The target is a Rieske 2Fe-2S domain-containing protein from Acidobacteriota. Its binding site is made mostly of loops, which present histidines, prolines, a tryptophan and a few charged side chains to an antibody Fv.

Target sequence: MEIKSQLADTTSSSTQTEALKGNQFHVKDVPAGSSLLVGDAVVFNAAGSFCATQAKCPHKQGPLNEGSFDGSTVTCPWHGSQFNVCSGAVLRGPAVDALKTYSVVVVEGEIGRVEAV

Starting antibody: VH: EVQLQESGPSLVKPSQTLSLTCSVTGDSNDDDEWSWIRKFPGNKLEYMGYISDNGWTNYHPSLKSRISITRDTSKNQHYLQLSSVTTEDTATYYCANDDGEYWGEGTLVTVSA VL: DIVLTQSPATLSVTPGDSVSLSCRASQSVHKVLHWYQQKSHESPRLLIKYATESVSGIPSRFSGSGSGTDFTLSINSVETEDFGMYFCQQSAFGQTTFGGGTKLEIK

Antibody residues are marked HC for the heavy chain or LC for the light chain, and numbering runs sequentially along each. All the structures and effects described here are computational predictions for the binding interface, not measurements.

At the start, HC Asp32, Glu33 and Asp99 form salt bridges with the target's Lys60, while HC Trp56 lies across target Arg92, Gly93 and Pro94. LC Phe93 and Gly94 make backbone hydrogen bonds with target Pro77 and Trp78. Each trial is built on, and compared with, the best design so far, called the template.

The first trial, HC Ser52 to Ile in CDR-H2, is predicted to be tolerated. Serine only grazes the target's Pro94, whereas isoleucine packs against it. Other nonpolar contacts appear too, but HC Asp32 and Glu33 lose their salt bridges to target Lys60. Gains and losses may cancel, and the template keeps serine.

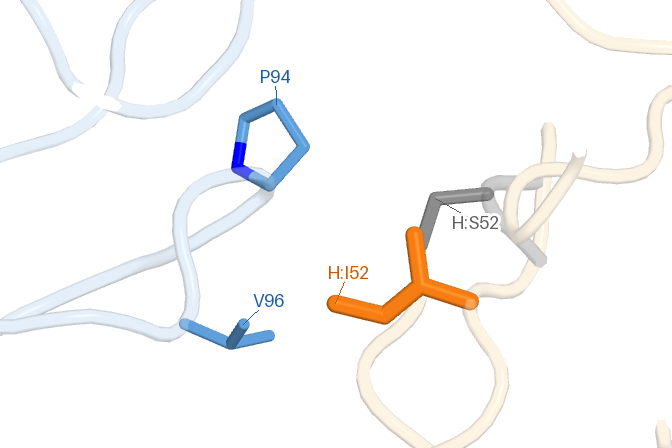
HC Ser52 to Ile near target Pro94 and Val96, with the old side chain in gray, the new one in orange and target residues in blue. The close-ups each come from a single predicted structure, whose polar contacts are dashed; a bond that most other predictions lack is treated as absent in the text.

HC Asp31 to Lys, in CDR-H1, leaves predicted binding about the same. The aspartate has a backbone hydrogen bond to the target's Lys60, while lysine merely brushes target His59 and Lys60. Neither that bond nor the negative charge seems essential here. The template stays as it is.

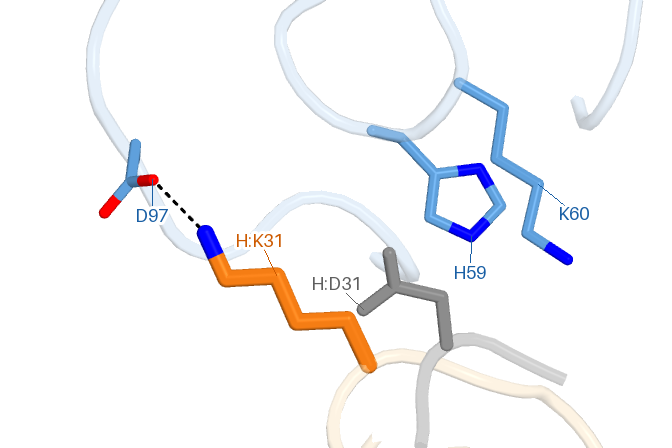
HC Asp31 to Lys, with target His59, Lys60 and Asp97.

Pairing LC Phe93 to Tyr with LC Gly94 to Lys is predicted to be severely damaging. In the template, these CDR-L3 residues bond to the backbone of target Pro77 and Trp78, and the phenyl ring covers the adjoining surface. The variant has no reliable bound structure, and this trial alone cannot say which substitution is responsible. Both are dropped.

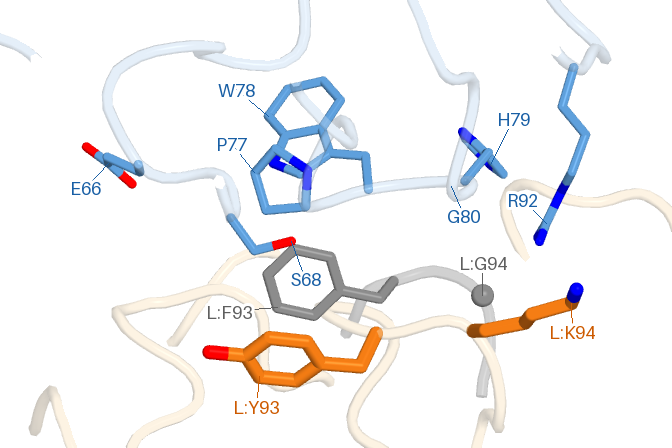
LC Phe93 to Tyr and LC Gly94 to Lys, overlaid on the template's pose, with target Glu66, Ser68, Pro77, Trp78, His79, Gly80 and Arg92.

With LC Gly94 to Val alone, computed binding goes down sharply. Glycine's backbone hydrogen bond to target Trp78 gives way to a complex that cannot be modelled with confidence. Such a close approach between backbones may leave little room for a side chain, or may require a loop shape that glycine adopts most easily.

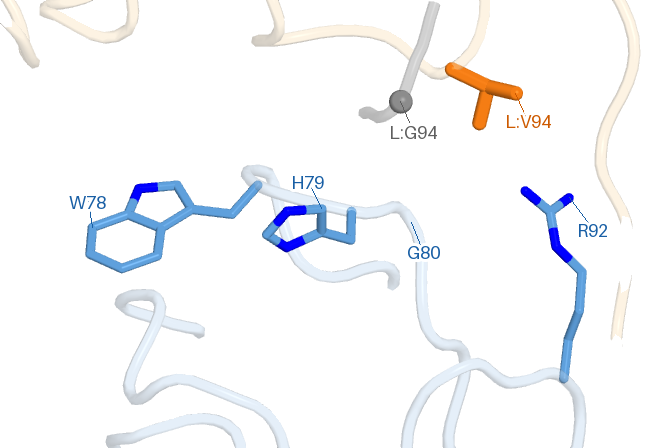
LC Gly94 to Val, overlaid on the template's pose, with target Trp78, His79, Gly80 and Arg92.

LC Gly94 to Arg is expected to reduce affinity greatly. Again, no dependable binding arrangement emerges. Arginine is long and charged where valine is short and nonpolar, so their shared outcome suggests that losing glycine is itself the problem. Glycine stays.

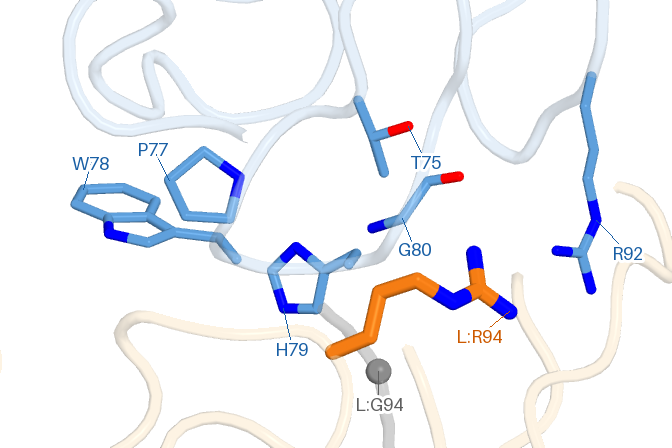
LC Gly94 to Arg, with target Thr75, Pro77, Trp78, His79, Gly80 and Arg92.

Predicted binding is weaker with LC Phe93 to Asn. The phenyl ring rests on target Gly67, Ser68, Thr75, Cys76 and Pro77. Asparagine keeps the backbone bond to that proline but gives up the packing, and the bond between LC Gly94 and target Trp78 disappears as well. A large ring probably both covers this patch and steadies the loop, so phenylalanine is retained.

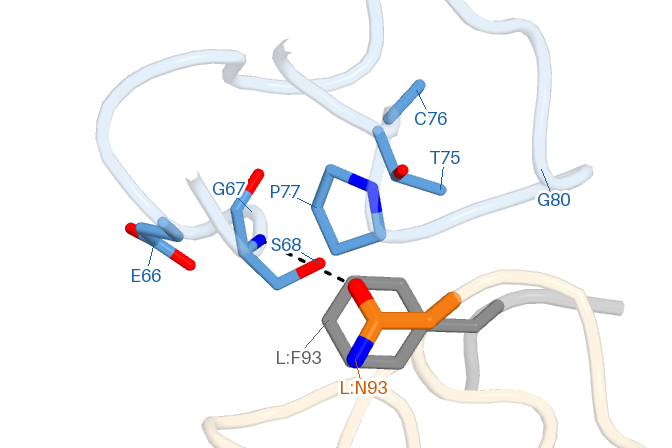
LC Phe93 to Asn, with target Glu66, Gly67, Ser68, Thr75, Cys76, Pro77 and Gly80.

The variant carrying LC Ser91 to Asp is predicted to bind worse and is set aside. Serine sits in light contact with target Pro77 and Trp78, and with aspartate the placement of the antibody becomes uncertain. A charge could be costly beside these nonpolar rings, though there is no trustworthy structure to confirm it.

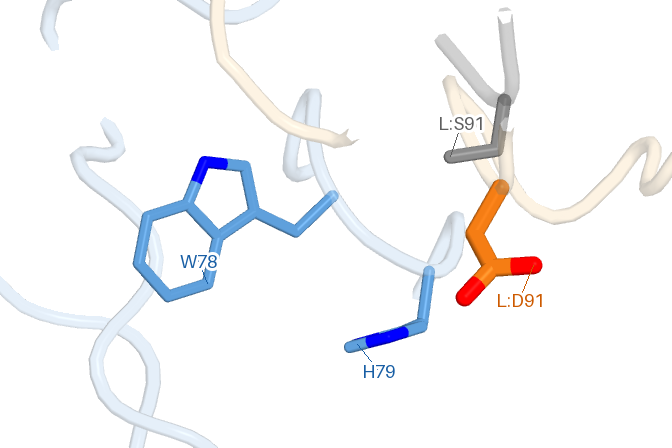
LC Ser91 to Asp, with target Trp78 and His79.

LC Tyr50 to Leu, in CDR-L2, is predicted to be tolerated. Both side chains pack against target Trp78, which suggests that a nonpolar surface is enough and an aromatic ring is optional. The salt bridge from HC Asp99 to target Lys60 is lost at no evident net cost. With nothing gained, tyrosine remains.

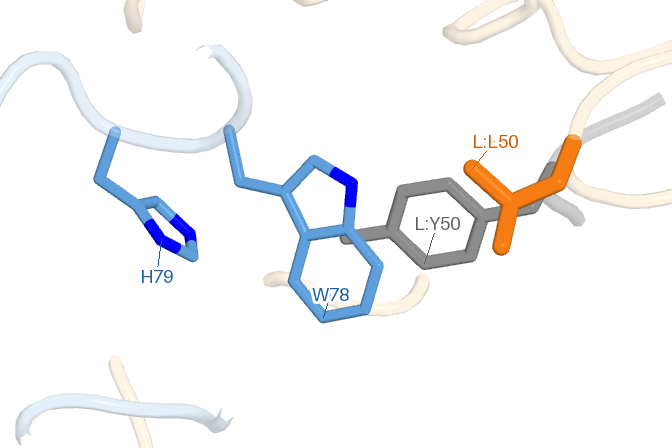
LC Tyr50 to Leu, with target Trp78 and His79.

HC Asn54 to Ser, in CDR-H2, is expected to enhance affinity greatly. Asparagine hydrogen-bonds to the backbone of target Pro94 and leans on target Val96, while serine hardly reaches either. Elsewhere, HC Glu33 now packs against target Lys60 and HC Tyr50 against target His79, but the Lys60 salt bridges from HC Asp32, Glu33 and Asp99 vanish. The local contacts do not explain the gain; perhaps the smaller residue lets the heavy chain settle more comfortably. This variant becomes the template.

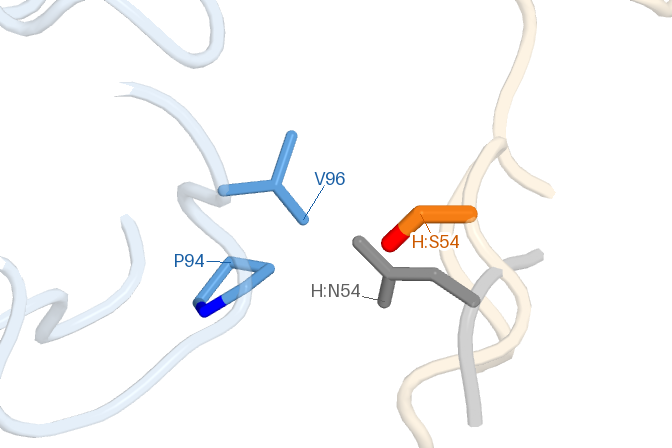
HC Asn54 to Ser, with target Pro94 and Val96.

Computed binding is essentially unchanged by HC Asn58 to Asp. Asparagine has no consistent contact with the target, and aspartate only just reaches target Arg92. The charges are complementary, but so slight an encounter apparently adds little, and the substitution is not adopted.

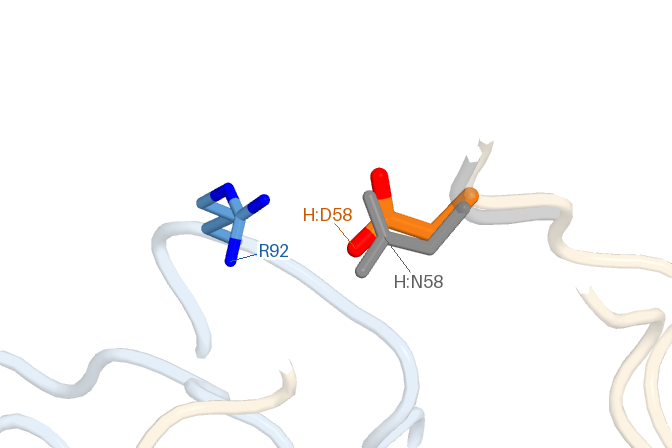
HC Asn58 to Asp, with target Arg92.

Together, HC Asp98 to Ser and LC Ser91 to Asn are predicted to be damaging. In the current template, HC Asp98 of CDR-H3 hydrogen-bonds to target His79 and packs against it. Serine does neither, and HC Tyr50 also loses touch with that histidine. LC Asn91 only skims target Pro77, Trp78 and His79. A looser hold on the histidine is a plausible cause, but the substitutions cannot be separated, and neither is kept.

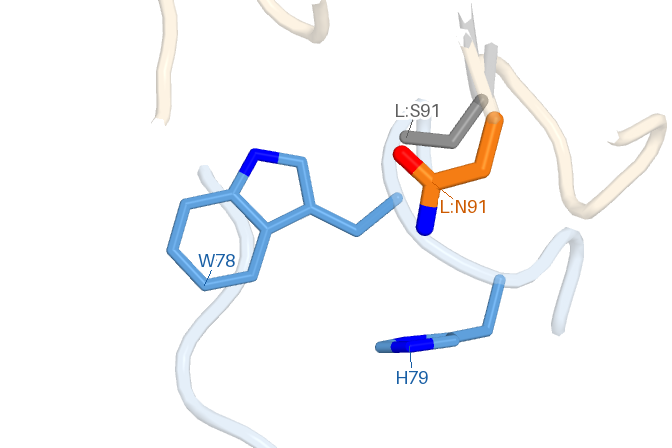
LC Ser91 to Asn, with target Trp78 and His79.

Combining HC Ser52 to Tyr with LC Gly94 to Ala makes predicted binding far weaker. The template's serine lies lightly against target His59 and Pro94, and its glycine bonds to target Trp78. No convincing complex is found for the variant, which is discarded. Earlier trials make the glycine a suspect, but the bulky tyrosine could also be responsible.

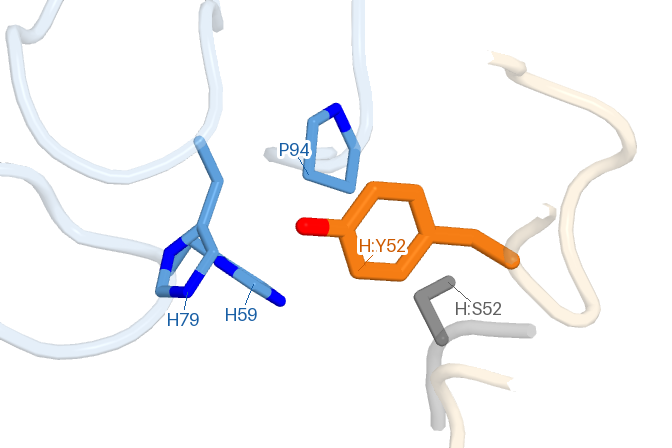
HC Ser52 to Tyr, with target His59, His79 and Pro94.

HC Glu33 to His is predicted to bind much worse. Glutamate hydrogen-bonds to target His59 and packs along it and Lys60, whereas histidine contacts target His79 instead. HC Asp98 trades its hydrogen bond to His79 for a salt bridge with Lys60, and HC Tyr50 loses its His79 contact. Although HC Asp32 takes over the bond to His59, the rearranged network appears to be a poor replacement. Glutamate stays.

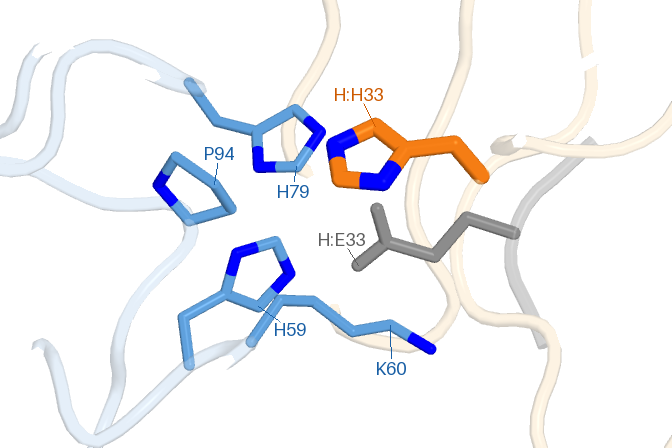
HC Glu33 to His, with target His59, Lys60, His79 and Pro94.

Computed binding falls steeply with HC Ser52 to Thr. Like serine, threonine makes only glancing contact with target Pro94. However, HC Glu33 stops packing on target His59 and Lys60, and HC Tyr50 on target His79, despite new salt bridges to Lys60 from HC Asp32 and Asp98. Size alone is an unlikely explanation, since isoleucine was tolerated on the starting design. The added methyl group may upset the particular fit that came with HC Ser54, so HC Ser52 is kept.

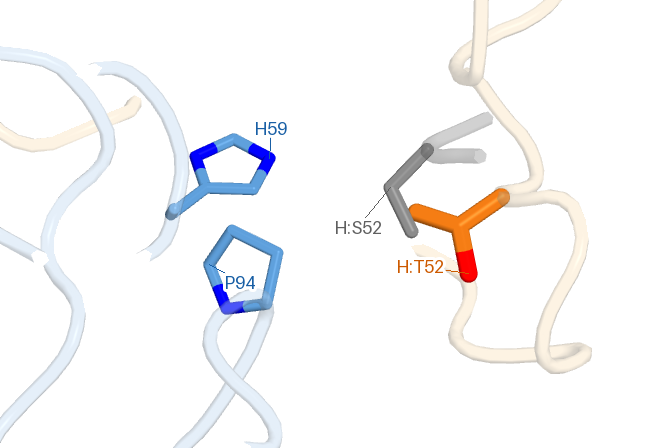
HC Ser52 to Thr, with target His59 and Pro94.

HC Asn58 to Asp together with LC His30 to Leu is predicted to be advantageous. Neither original residue engages the target steadily. Now the aspartate forms a salt bridge with target Arg92, and the leucine, in CDR-L1, just reaches target Glu66 and Pro77. Because the aspartate alone made no difference on this same template, the leucine seems to tip the balance, either directly or by helping that bridge form. Both enter the template.

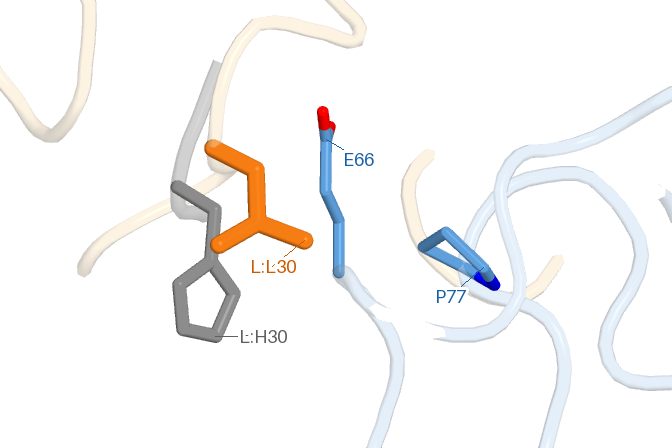
LC His30 to Leu, with target Glu66 and Pro77.

LC Gly94 to Asp is expected to reduce affinity. Aspartate preserves the backbone hydrogen bond to target Trp78 and adds packing against target His79, so the contacts do not account for the loss. A side chain can evidently fit, but perhaps at the price of loop strain or a partly buried charge. The template keeps glycine.

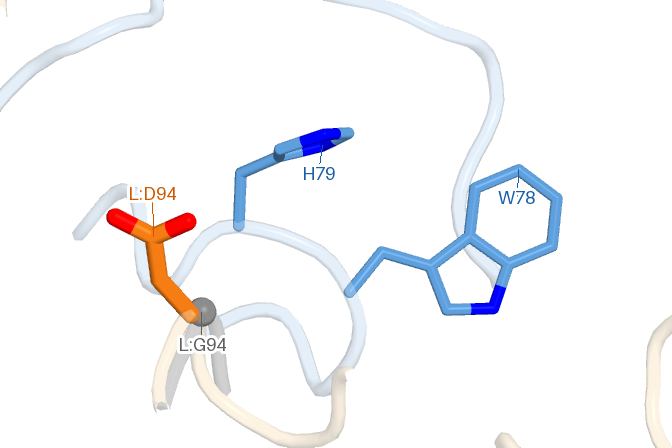
LC Gly94 to Asp, with target Trp78 and His79.

Predicted binding is stronger when HC Asn29 to Ser, LC Ala92 to Ile and LC Phe93 to Tyr are made together. HC position 29 has no lasting target contact with either residue. Isoleucine packs against target Pro77, which alanine only grazed. Tyrosine keeps the backbone bond to that proline and the packing on target Thr75, Cys76 and Pro77, and adds contact with target Gly80 and a hydrogen bond to the backbone of target Ser68. LC Leu30 also settles against target Glu66.

Fuller coverage around the proline is a likely reason, though no single substitution can take the credit. The result also points to lysine as the trouble in the earlier LC Tyr93 and Lys94 pairing. All three substitutions are carried forward.

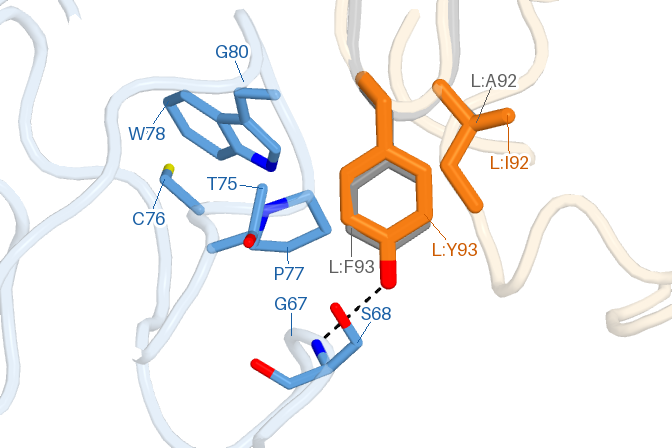
LC Phe93 to Tyr and LC Ala92 to Ile, with target Gly67, Ser68, Thr75, Cys76, Pro77, Trp78 and Gly80.

With HC Glu33 to Pro, HC Asp58 to Tyr and LC Ser91 to Thr combined, computed binding goes down. Proline packs against target His59 and His79 but cannot supply glutamate's hydrogen bond. Tyrosine gives up the salt bridge to target Arg92 and finds no stable partner, while threonine, like serine, only brushes target Pro77 and Trp78. New hydrogen bonds, from HC Asp30 and Asp32 to target Lys60 and from HC Ser54 to target Pro94, apparently fail to compensate. The cost cannot be assigned to one substitution, and the template stands.

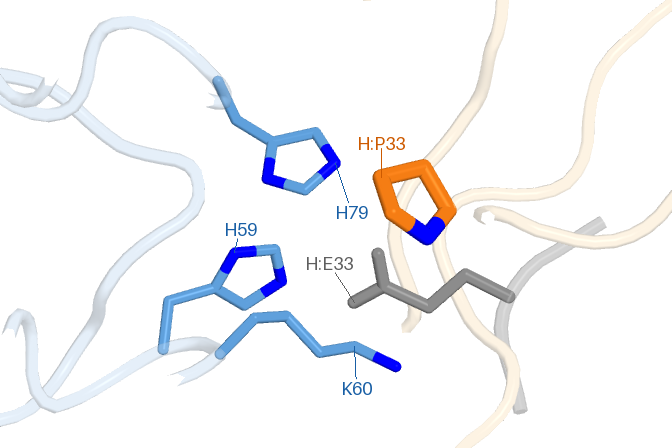
HC Glu33 to Pro, with target His59, Lys60 and His79.

The best design overall therefore carries HC Ser29, Ser54 and Asp58 with LC Leu30, Ile92 and Tyr93. Its interface is modelled with confidence, and it is predicted to bind far better than the starting antibody.

Final antibody: VH: EVQLQESGPSLVKPSQTLSLTCSVTGDSSDDDEWSWIRKFPGNKLEYMGYISDSGWTDYHPSLKSRISITRDTSKNQHYLQLSSVTTEDTATYYCANDDGEYWGEGTLVTVSA VL: DIVLTQSPATLSVTPGDSVSLSCRASQSVLKVLHWYQQKSHESPRLLIKYATESVSGIPSRFSGSGSGTDFTLSINSVETEDFGMYFCQQSIYGQTTFGGGTKLEIK

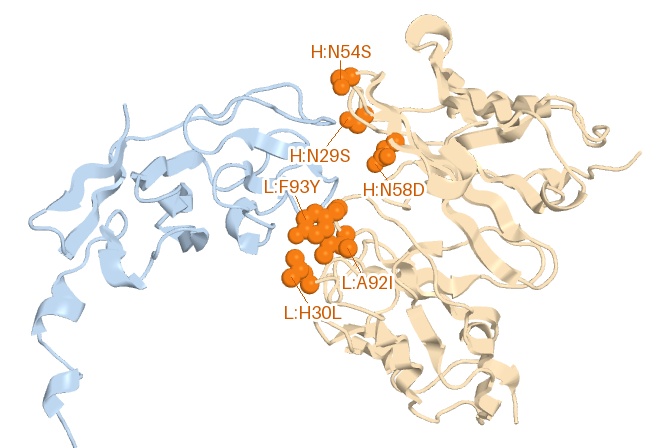
The whole final complex, with the target in pale blue, the antibody in pale orange and the side chains that differ from the start as orange spheres.

For this target, the predictions favor a light chain that fits closely around target Pro77 and Trp78. That means glycine at LC 94, an aromatic ring at LC 93, and the backbone hydrogen bonds both positions make. Nonpolar side chains at LC 30, 32, 50 and 92 surround this core, with either tyrosine or leucine serving at LC 50.

On the heavy chain, they favor Glu33 and Asp98 as hydrogen-bond partners for target His59 and His79, and small serines at HC 52 and 54 beside target Pro94. HC Trp56 covers target Arg92 to Pro94 in both the starting and final designs, though it is never varied. HC Asp58 supplies a countercharge for that arginine, with a predicted benefit seen only alongside LC Leu30.

The predictions argue against replacing LC Gly94, trading the LC 93 ring for a small polar group, putting aspartate at LC 91, or introducing HC His33 or Thr52. They also give little reason to chase salt bridges to target Lys60: the largest computed gain sheds them, and variants that regain them are predicted to bind much worse.